Interviewer: What is the target?

Designer: LptC, the periplasmic protein of the lipopolysaccharide export ABC transporter, from unclassified Betaproteobacteria. The site spans several strands and loops, mixing hydrophobic and charged side chains.

Interviewer: The target sequence, possibly a single domain, is MLLLGGLTLWLRQAIEPPQPPGSSVASHEPVAVVERFTMTQLDAQGLPEYRLSAEKMLHFADERLTELIQPRLVRTQADSTLTVLADRGRVEHGYREAHFYDNVRLVRAQKRKPSELQVQTDYLHVIPDRDLARTDRRVTITQGSSKLSGVGMEYDRSSGQLRLLSAVKGTFDAKKK

The starting 69-residue minibinder is DPVTYSFDLDSADLPDLEVTVDIDELDTGLLTVYNKKNDASWKLNVADAPRDDDGNVNFDADGLEDANQ

The two are predicted to dock like this:
Amino acid sequence: MLLLGGLTLWLRQAIEPPQPPGSSVASHEPVAVVERFTMTQLDAQGLPEYRLSAEKMLHFADERLTELIQPRLVRTQADSTLTVLADRGRVEHGYREAHFYDNVRLVRAQKRKPSELQVQTDYLHVIPDRDLARTDRRVTITQGSSKLSGVGMEYDRSSGQLRLLSAVKGTFDAKKK
Amino acid sequence: DPVTYSFDLDSADLPDLEVTVDIDELDTGLLTVYNKKNDASWKLNVADAPRDDDGNVNFDADGLEDANQ
Repeated sequence: MLLLGGLTLWLRQAIEPPQPPGSSVASHEPVAVVERFTMTQLDAQGLPEYRLSAEKMLHFADERLTELIQPRLVRTQADSTLTVLADRGRVEHGYREAHFYDNVRLVRAQKRKPSELQVQTDYLHVIPDRDLARTDRRVTITQGSSKLSGVGMEYDRSSGQLRLLSAVKGTFDAKKK
Repeated sequence: DPVTYSFDLDSADLPDLEVTVDIDELDTGLLTVYNKKNDASWKLNVADAPRDDDGNVNFDADGLEDANQ
């Protein structure tokens, strides 16, 4: 009796629906692009703490991170302005951490100094809430004719301490006496 | 007549040393040098150190090696 055939076909099977393919392709295709992106972070008193801008902001559906093209981070204080520039950047959700990649420059201009302090590196990780900027890459630091270089750096803005982790070299113009 | 001082702690005869500077006093030549191997630290004034014929600060490699030994 062929109509009763296929009892094995009626076996209950818990077939889980096929999952969508991995998201690797989707993570390389943005779902939103913002041109000439700008945002201002406020402090607890509602005053501007820093501004972040970029030529483009790329948001990806499958990532917690947002990519930036030509990012610029500026923090202005009473006596100084701190600027970070790079070719590319990434920010995490909530903009609490920023990563800067390729041709990174950190520039500090002080009203009471004739020359800007400049830090050059290939990568910089900035955590504003911790007053921290750091890298594991080679760093070159200049101000006027003074120069320091090394591999690895941590800058603690709250203390004003800049730490070079290894391979340190320097050149200074000495003032007599 | 400005005088240029240079130093180089990236030497095969020296340990990996960390250097800390005050960012507001970068042009002073005042450094804190830290040896991670033995937790020793000391201050260096690059302007007060002897220099070689090329104007570079002539670090006493034996003194730094003693701090590491």

How does it sit?

Designer: Its first two strands pair with the target's backbone, around Gly170 to Phe172 and Leu162 to Leu164. Residues numbered above 100 are always the target's, and the rest are the binder's. Every structure and binding outcome here is computed, not measured.

Interviewer: The first candidate is Val3Pro/Glu25Asp. Val3 makes a backbone hydrogen bond with Ala174, and Glu25 has no steady contact. Is that a predicted gain or loss?

Designer: Neither, so the starting design remains the parent, the best so far. Pro3 keeps the bond and packs against Ala174, while Asp25 stays free.

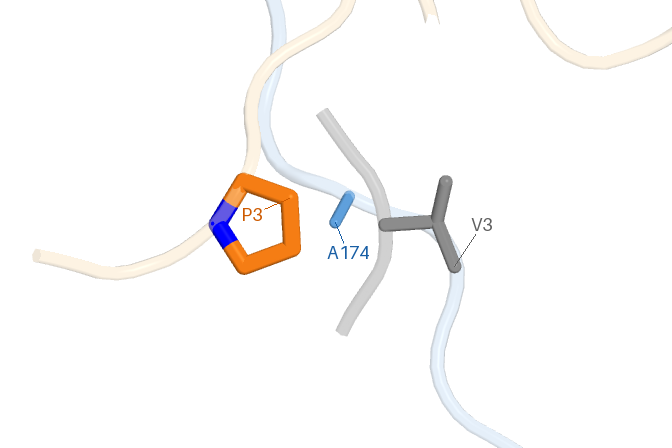
Val3Pro beside Ala174, with the old binder overlaid on the new pose, the old side chain gray, the new one orange and target residues blue. Each close-up shows one of several predicted models, with close polar atoms joined by dashes; the text follows the consensus of the predictions, so the two can differ.

Interviewer: Asp60Gly/Asn68Asp changes a loop and a helix residue, neither in steady contact. Is it predicted to bind worse than the parent?

Designer: No, about the same. The replacements also stay off the target, which probably explains it.

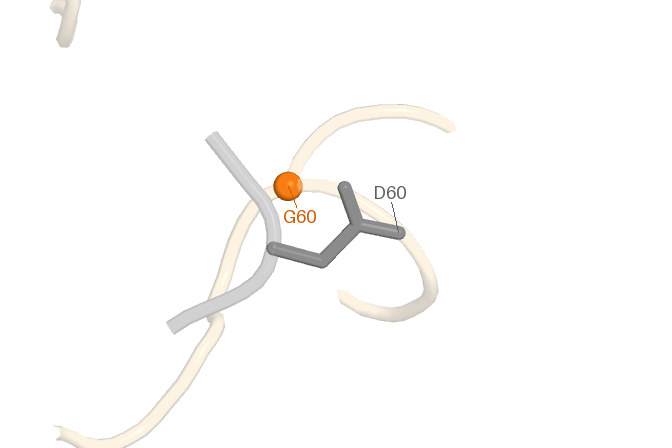
Asp60Gly, with no target residue near enough to draw.

Interviewer: In Phe7Leu/Asp10Asn, Phe7 packs against Leu148, Val168, Lys169, Gly170 and Phe172, and Asp10 against Ala167 and Lys169. Bad news for predicted binding?

Designer: Yes, it suffers. Leu7 retains only the backbone bond to Gly170, and Asn10 loses Lys169. Leucine probably cannot cover the ring's hydrophobic patch, though removing a negative charge near lysine may also matter.

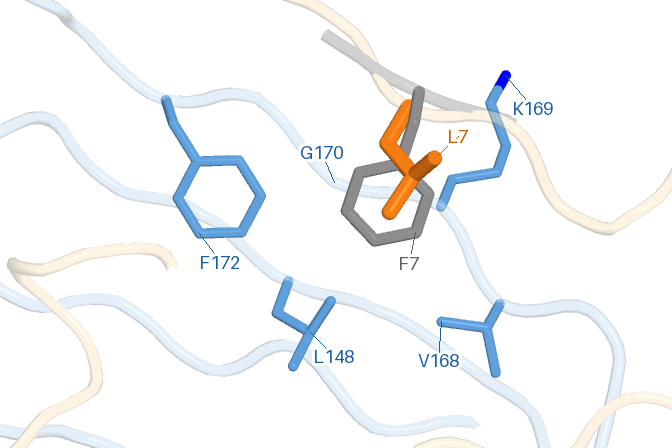
Phe7Leu with Leu148, Val168, Lys169, Gly170 and Phe172.

Interviewer: Next is Tyr5Leu/Asp24Gln. Tyr5 pairs with Phe172's backbone and touches Ala174. Asp24 forms a salt bridge with Arg108 and hydrogen bonds with Gln110 and Lys113. Gain or loss?

Designer: A predicted loss. Leu5 keeps its pairing but loses Ala174, and Gln24 holds only the backbone bond to Lys113. Neutral glutamine cannot form the salt bridge, but either mutation could be responsible.

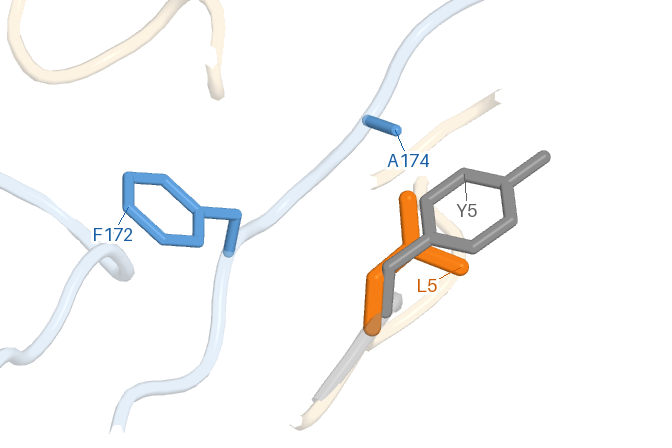
Tyr5Leu with Phe172 and Ala174.

Interviewer: In Asp1Gln/Ile23Lys, Asp1 grazes Lys176, while Ile23 packs against Arg108, Leu117, Tyr155 and Gly160. Does it bind worse?

Designer: No, the prediction is about level. Gln1 has no steady contact, and Lys23 loses the packing but keeps the backbone bond to Gly160. New bonds from Pro15 to Ala167 and Asp24 to Tyr155 may compensate.

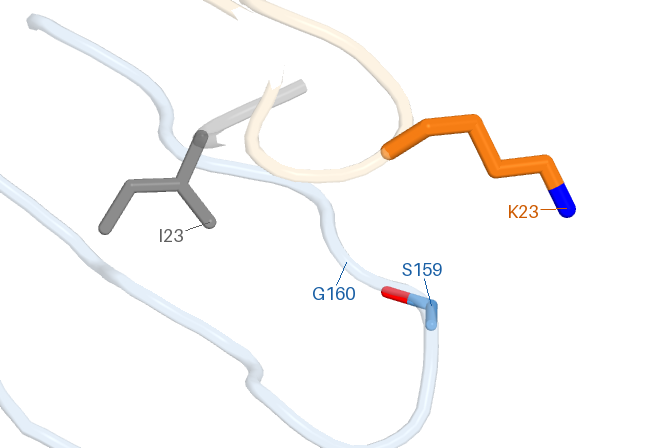
Ile23Lys with Ser159 and Gly160, the old binder overlaid on the new pose.

Interviewer: Now Glu18Arg/Gly29Ser. Glu18, on the second strand, forms a salt bridge with Arg163 and touches Leu165. Gly29 just brushes Phe172. Bad news?

Designer: Yes, predicted binding falls sharply, and no reliable pose emerges. Arginine facing Arg163 plausibly turns attraction into repulsion, although the loop may also need glycine's flexibility.

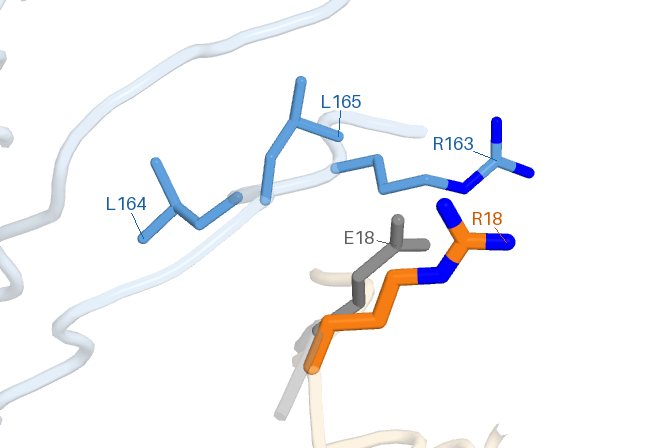
Glu18Arg with Arg163, Leu164 and Leu165.

Interviewer: Phe7Asn/Asp22Lys replaces the ring on that hydrophobic patch and an aspartate lightly touching Gly160 and Gln161. Gain or loss?

Designer: A large predicted loss. Asn7 has no steady contact, Lys22 stays marginal, and the pose shifts, breaking the backbone bonds of Val3 and Tyr5. Together with the leucine result, this suggests Phe7 anchors the first strand.

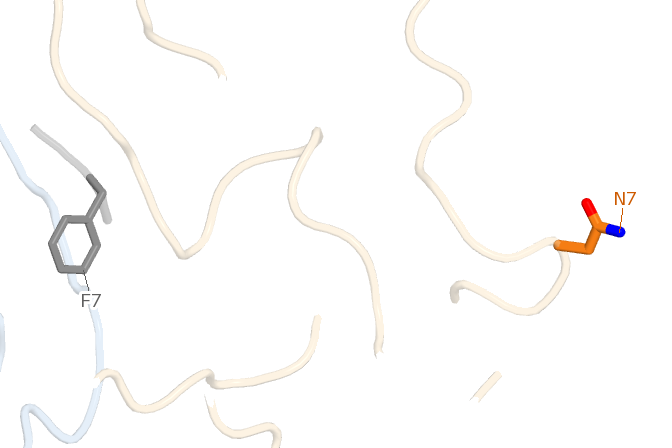
Phe7Asn, the old binder overlaid on the new pose, with no target residue near enough to draw.

Interviewer: In Leu26Phe/Lys36Arg, loop residue Leu26 packs against Leu117 and Leu148, and Lys36 hardly reaches Leu165. Is this worse than the parent?

Designer: No, it is predicted to bind better and becomes the parent. Phe26 keeps both leucines and adds Ile141, Thr142, Gln143, Ser146 and Lys147. Arg36 hydrogen bonds to Leu165's backbone. Broader packing and the new bond could each help.

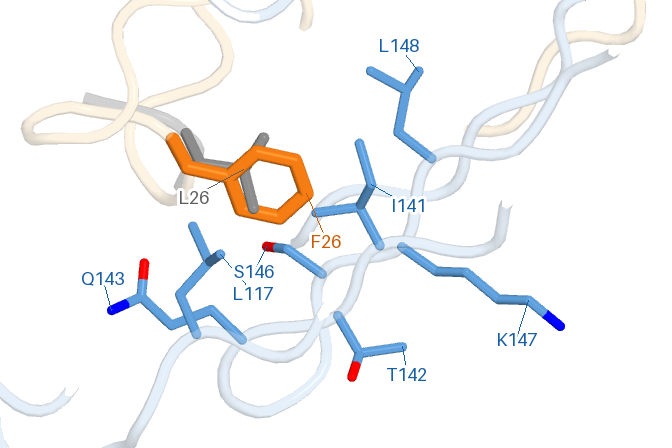
Leu26Phe with Leu117, Ile141, Thr142, Gln143, Ser146, Lys147 and Leu148.

Interviewer: Asp24Gly/Arg51Pro changes the partner of Arg108 and Gln110, plus a loop arginine without steady contact. Bad news?

Designer: Yes, predicted binding suffers. Gly24 loses both partners, and Pro51 skims Ala174. The pose shifts, with Val57 replacing Tyr5 against Phe172's backbone. Again the salt bridge is gone, but proline could also be reshaping the binder.

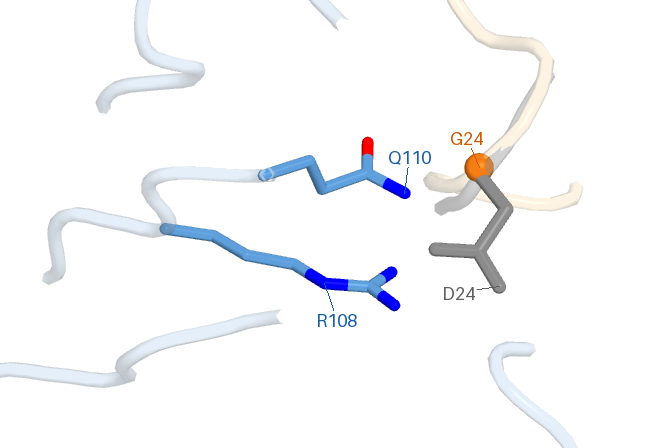
Asp24Gly with Arg108 and Gln110.

Interviewer: In Asp27Glu/Ala47Phe, Asp27 forms a salt bridge with Lys113, and loop residue Ala47 has no steady contact. Gain or loss?

Designer: A predicted gain, and this is the new parent. Glu27 preserves the bridge, while Phe47 packs against Phe172, Asp173 and Ala174. Phe26 now reaches Phe172 too. Burying that aromatic ring is a likely reason, though neither mutation appears alone.

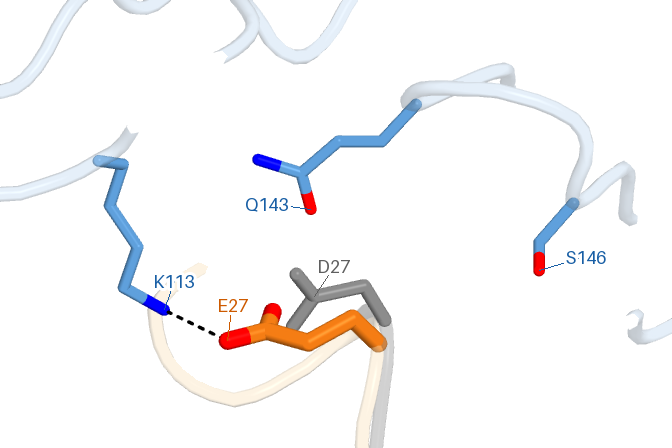
Asp27Glu with Lys113, Gln143 and Ser146.

Interviewer: Next, Tyr5Arg/Pro15Ser. In this parent, Tyr5 and Pro15 make backbone bonds with Phe172 and Ala167, respectively. Does it bind worse?

Designer: Yes, in the prediction. Arg5 keeps its bond, but Ser15 loses contact. Proline's rigidity may hold that loop in place, or arginine may suit Phe172's surroundings poorly.

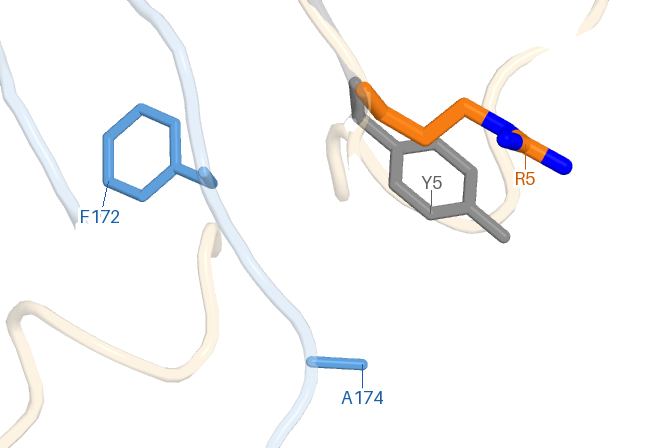
Tyr5Arg with Phe172 and Ala174.

Interviewer: Tyr5Leu/Val21Leu changes that tyrosine along with Val21, which packs against Leu148 and Leu162 and pairs with Leu162's backbone. Bad news?

Designer: Yes, predicted binding drops steeply. Leu5 bonds to Gly170 instead of Phe172, suggesting the strand has slipped. Leu21 holds Leu162 but loses Leu148. Valine's compact, branched shape may fit this strand better, though the blame cannot be divided.

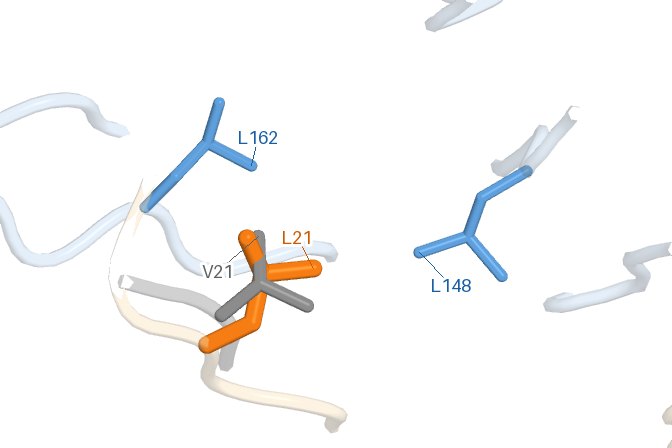
Val21Leu with Leu148 and Leu162.

Interviewer: In Asp8Asn/Asp10Tyr, the aspartates touch Lys169 and Ala167, respectively. Gain or loss?

Designer: A large predicted loss. Asn8 still touches Lys169, but Tyr10 has no steady contact. Phe7 also loses Val168, and Pro15 its bond. Removing negative charge near Lys169 may hurt, as may tyrosine's bulk.

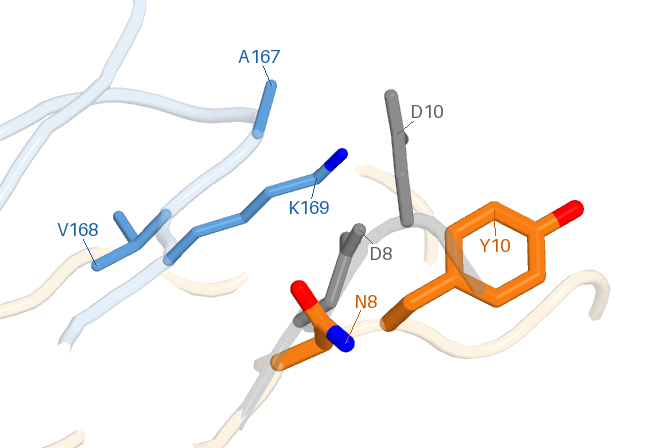
Asp8Asn/Asp10Tyr with Ala167, Val168 and Lys169.

Interviewer: Val3Asn/Phe26Leu changes the backbone partner of Ala174 and the ring packed among Leu117, Leu148 and Phe172. Is it worse than the parent?

Designer: No, it is expected to bind about the same. Asn3 keeps the backbone bond. Leu26 loses Ile141 and Lys147 but retains the other contacts. Leucine apparently suffices here, which cautions against crediting Phe26 alone for the earlier gain.

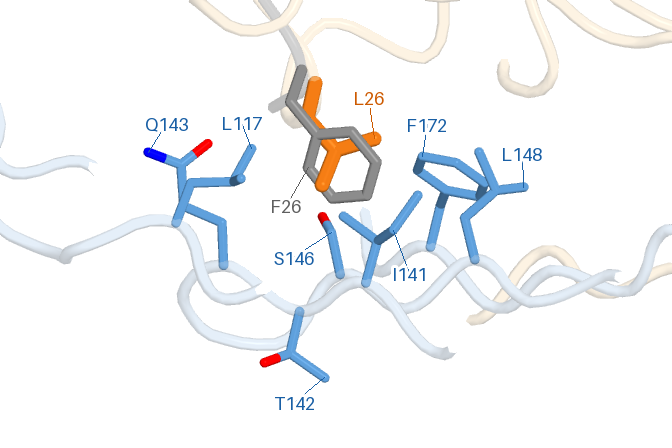
Phe26Leu with Leu117, Ile141, Thr142, Gln143, Ser146, Leu148 and Phe172.

Interviewer: In Pro2Asp/Ile23Ser, Pro2 grazes Lys175, and Ile23 still packs against Arg108, Leu117, Tyr155 and Gly160. Bad news?

Designer: No, the prediction is neutral. Asp2 stays peripheral. Ser23 keeps the backbone pairing, adds hydrogen bonds to Arg108 and Gly160, and touches Tyr155 and Leu162. As with lysine, the preserved pairing may matter more than isoleucine's packing.

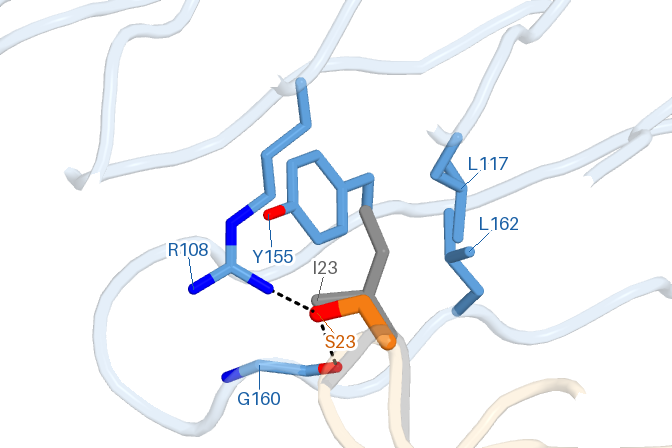
Ile23Ser with Arg108, Leu117, Tyr155, Gly160 and Leu162.

Interviewer: Which design comes out best?

Designer: The one carrying Leu26Phe/Lys36Arg and Asp27Glu/Ala47Phe. It is predicted to bind far better than the start, with a confidently modelled interface.

Its sequence is DPVTYSFDLDSADLPDLEVTVDIDEFETGLLTVYNRKNDASWKLNVFDAPRDDDGNVNFDADGLEDANQ

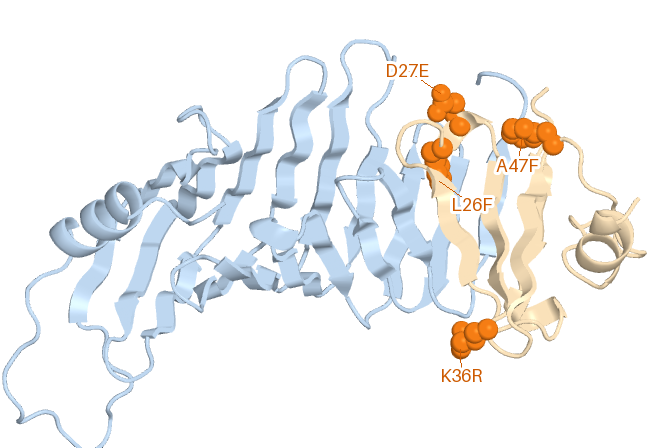
The final complex, with the target pale blue, the binder pale orange and side chains that differ from the start as orange spheres.

Interviewer: What does this target want from a binder?

Designer: The predictions favor two strands paired with its backbone, with Phe7 covering the patch around Leu148, Val168 and Phe172, and compact Val21 against Leu148 and Leu162. They favor acidic residues facing its positive charges: Glu18 at Arg163, Asp24 at Arg108 and Glu27 at Lys113. Around these, the best design has phenylalanine at 26, where leucine also serves, Phe47 against Phe172, and Arg36 reaching Leu165's backbone. Positions 3 and 23 tolerate varied side chains while their backbone bonds survive.

The mutations come in pairs, so individual roles remain inferences. Still, the predictions argue against shrinking Phe7, reversing Glu18's charge, removing the acids at 8, 10 and 24, or replacing Tyr5, Pro15 or Val21.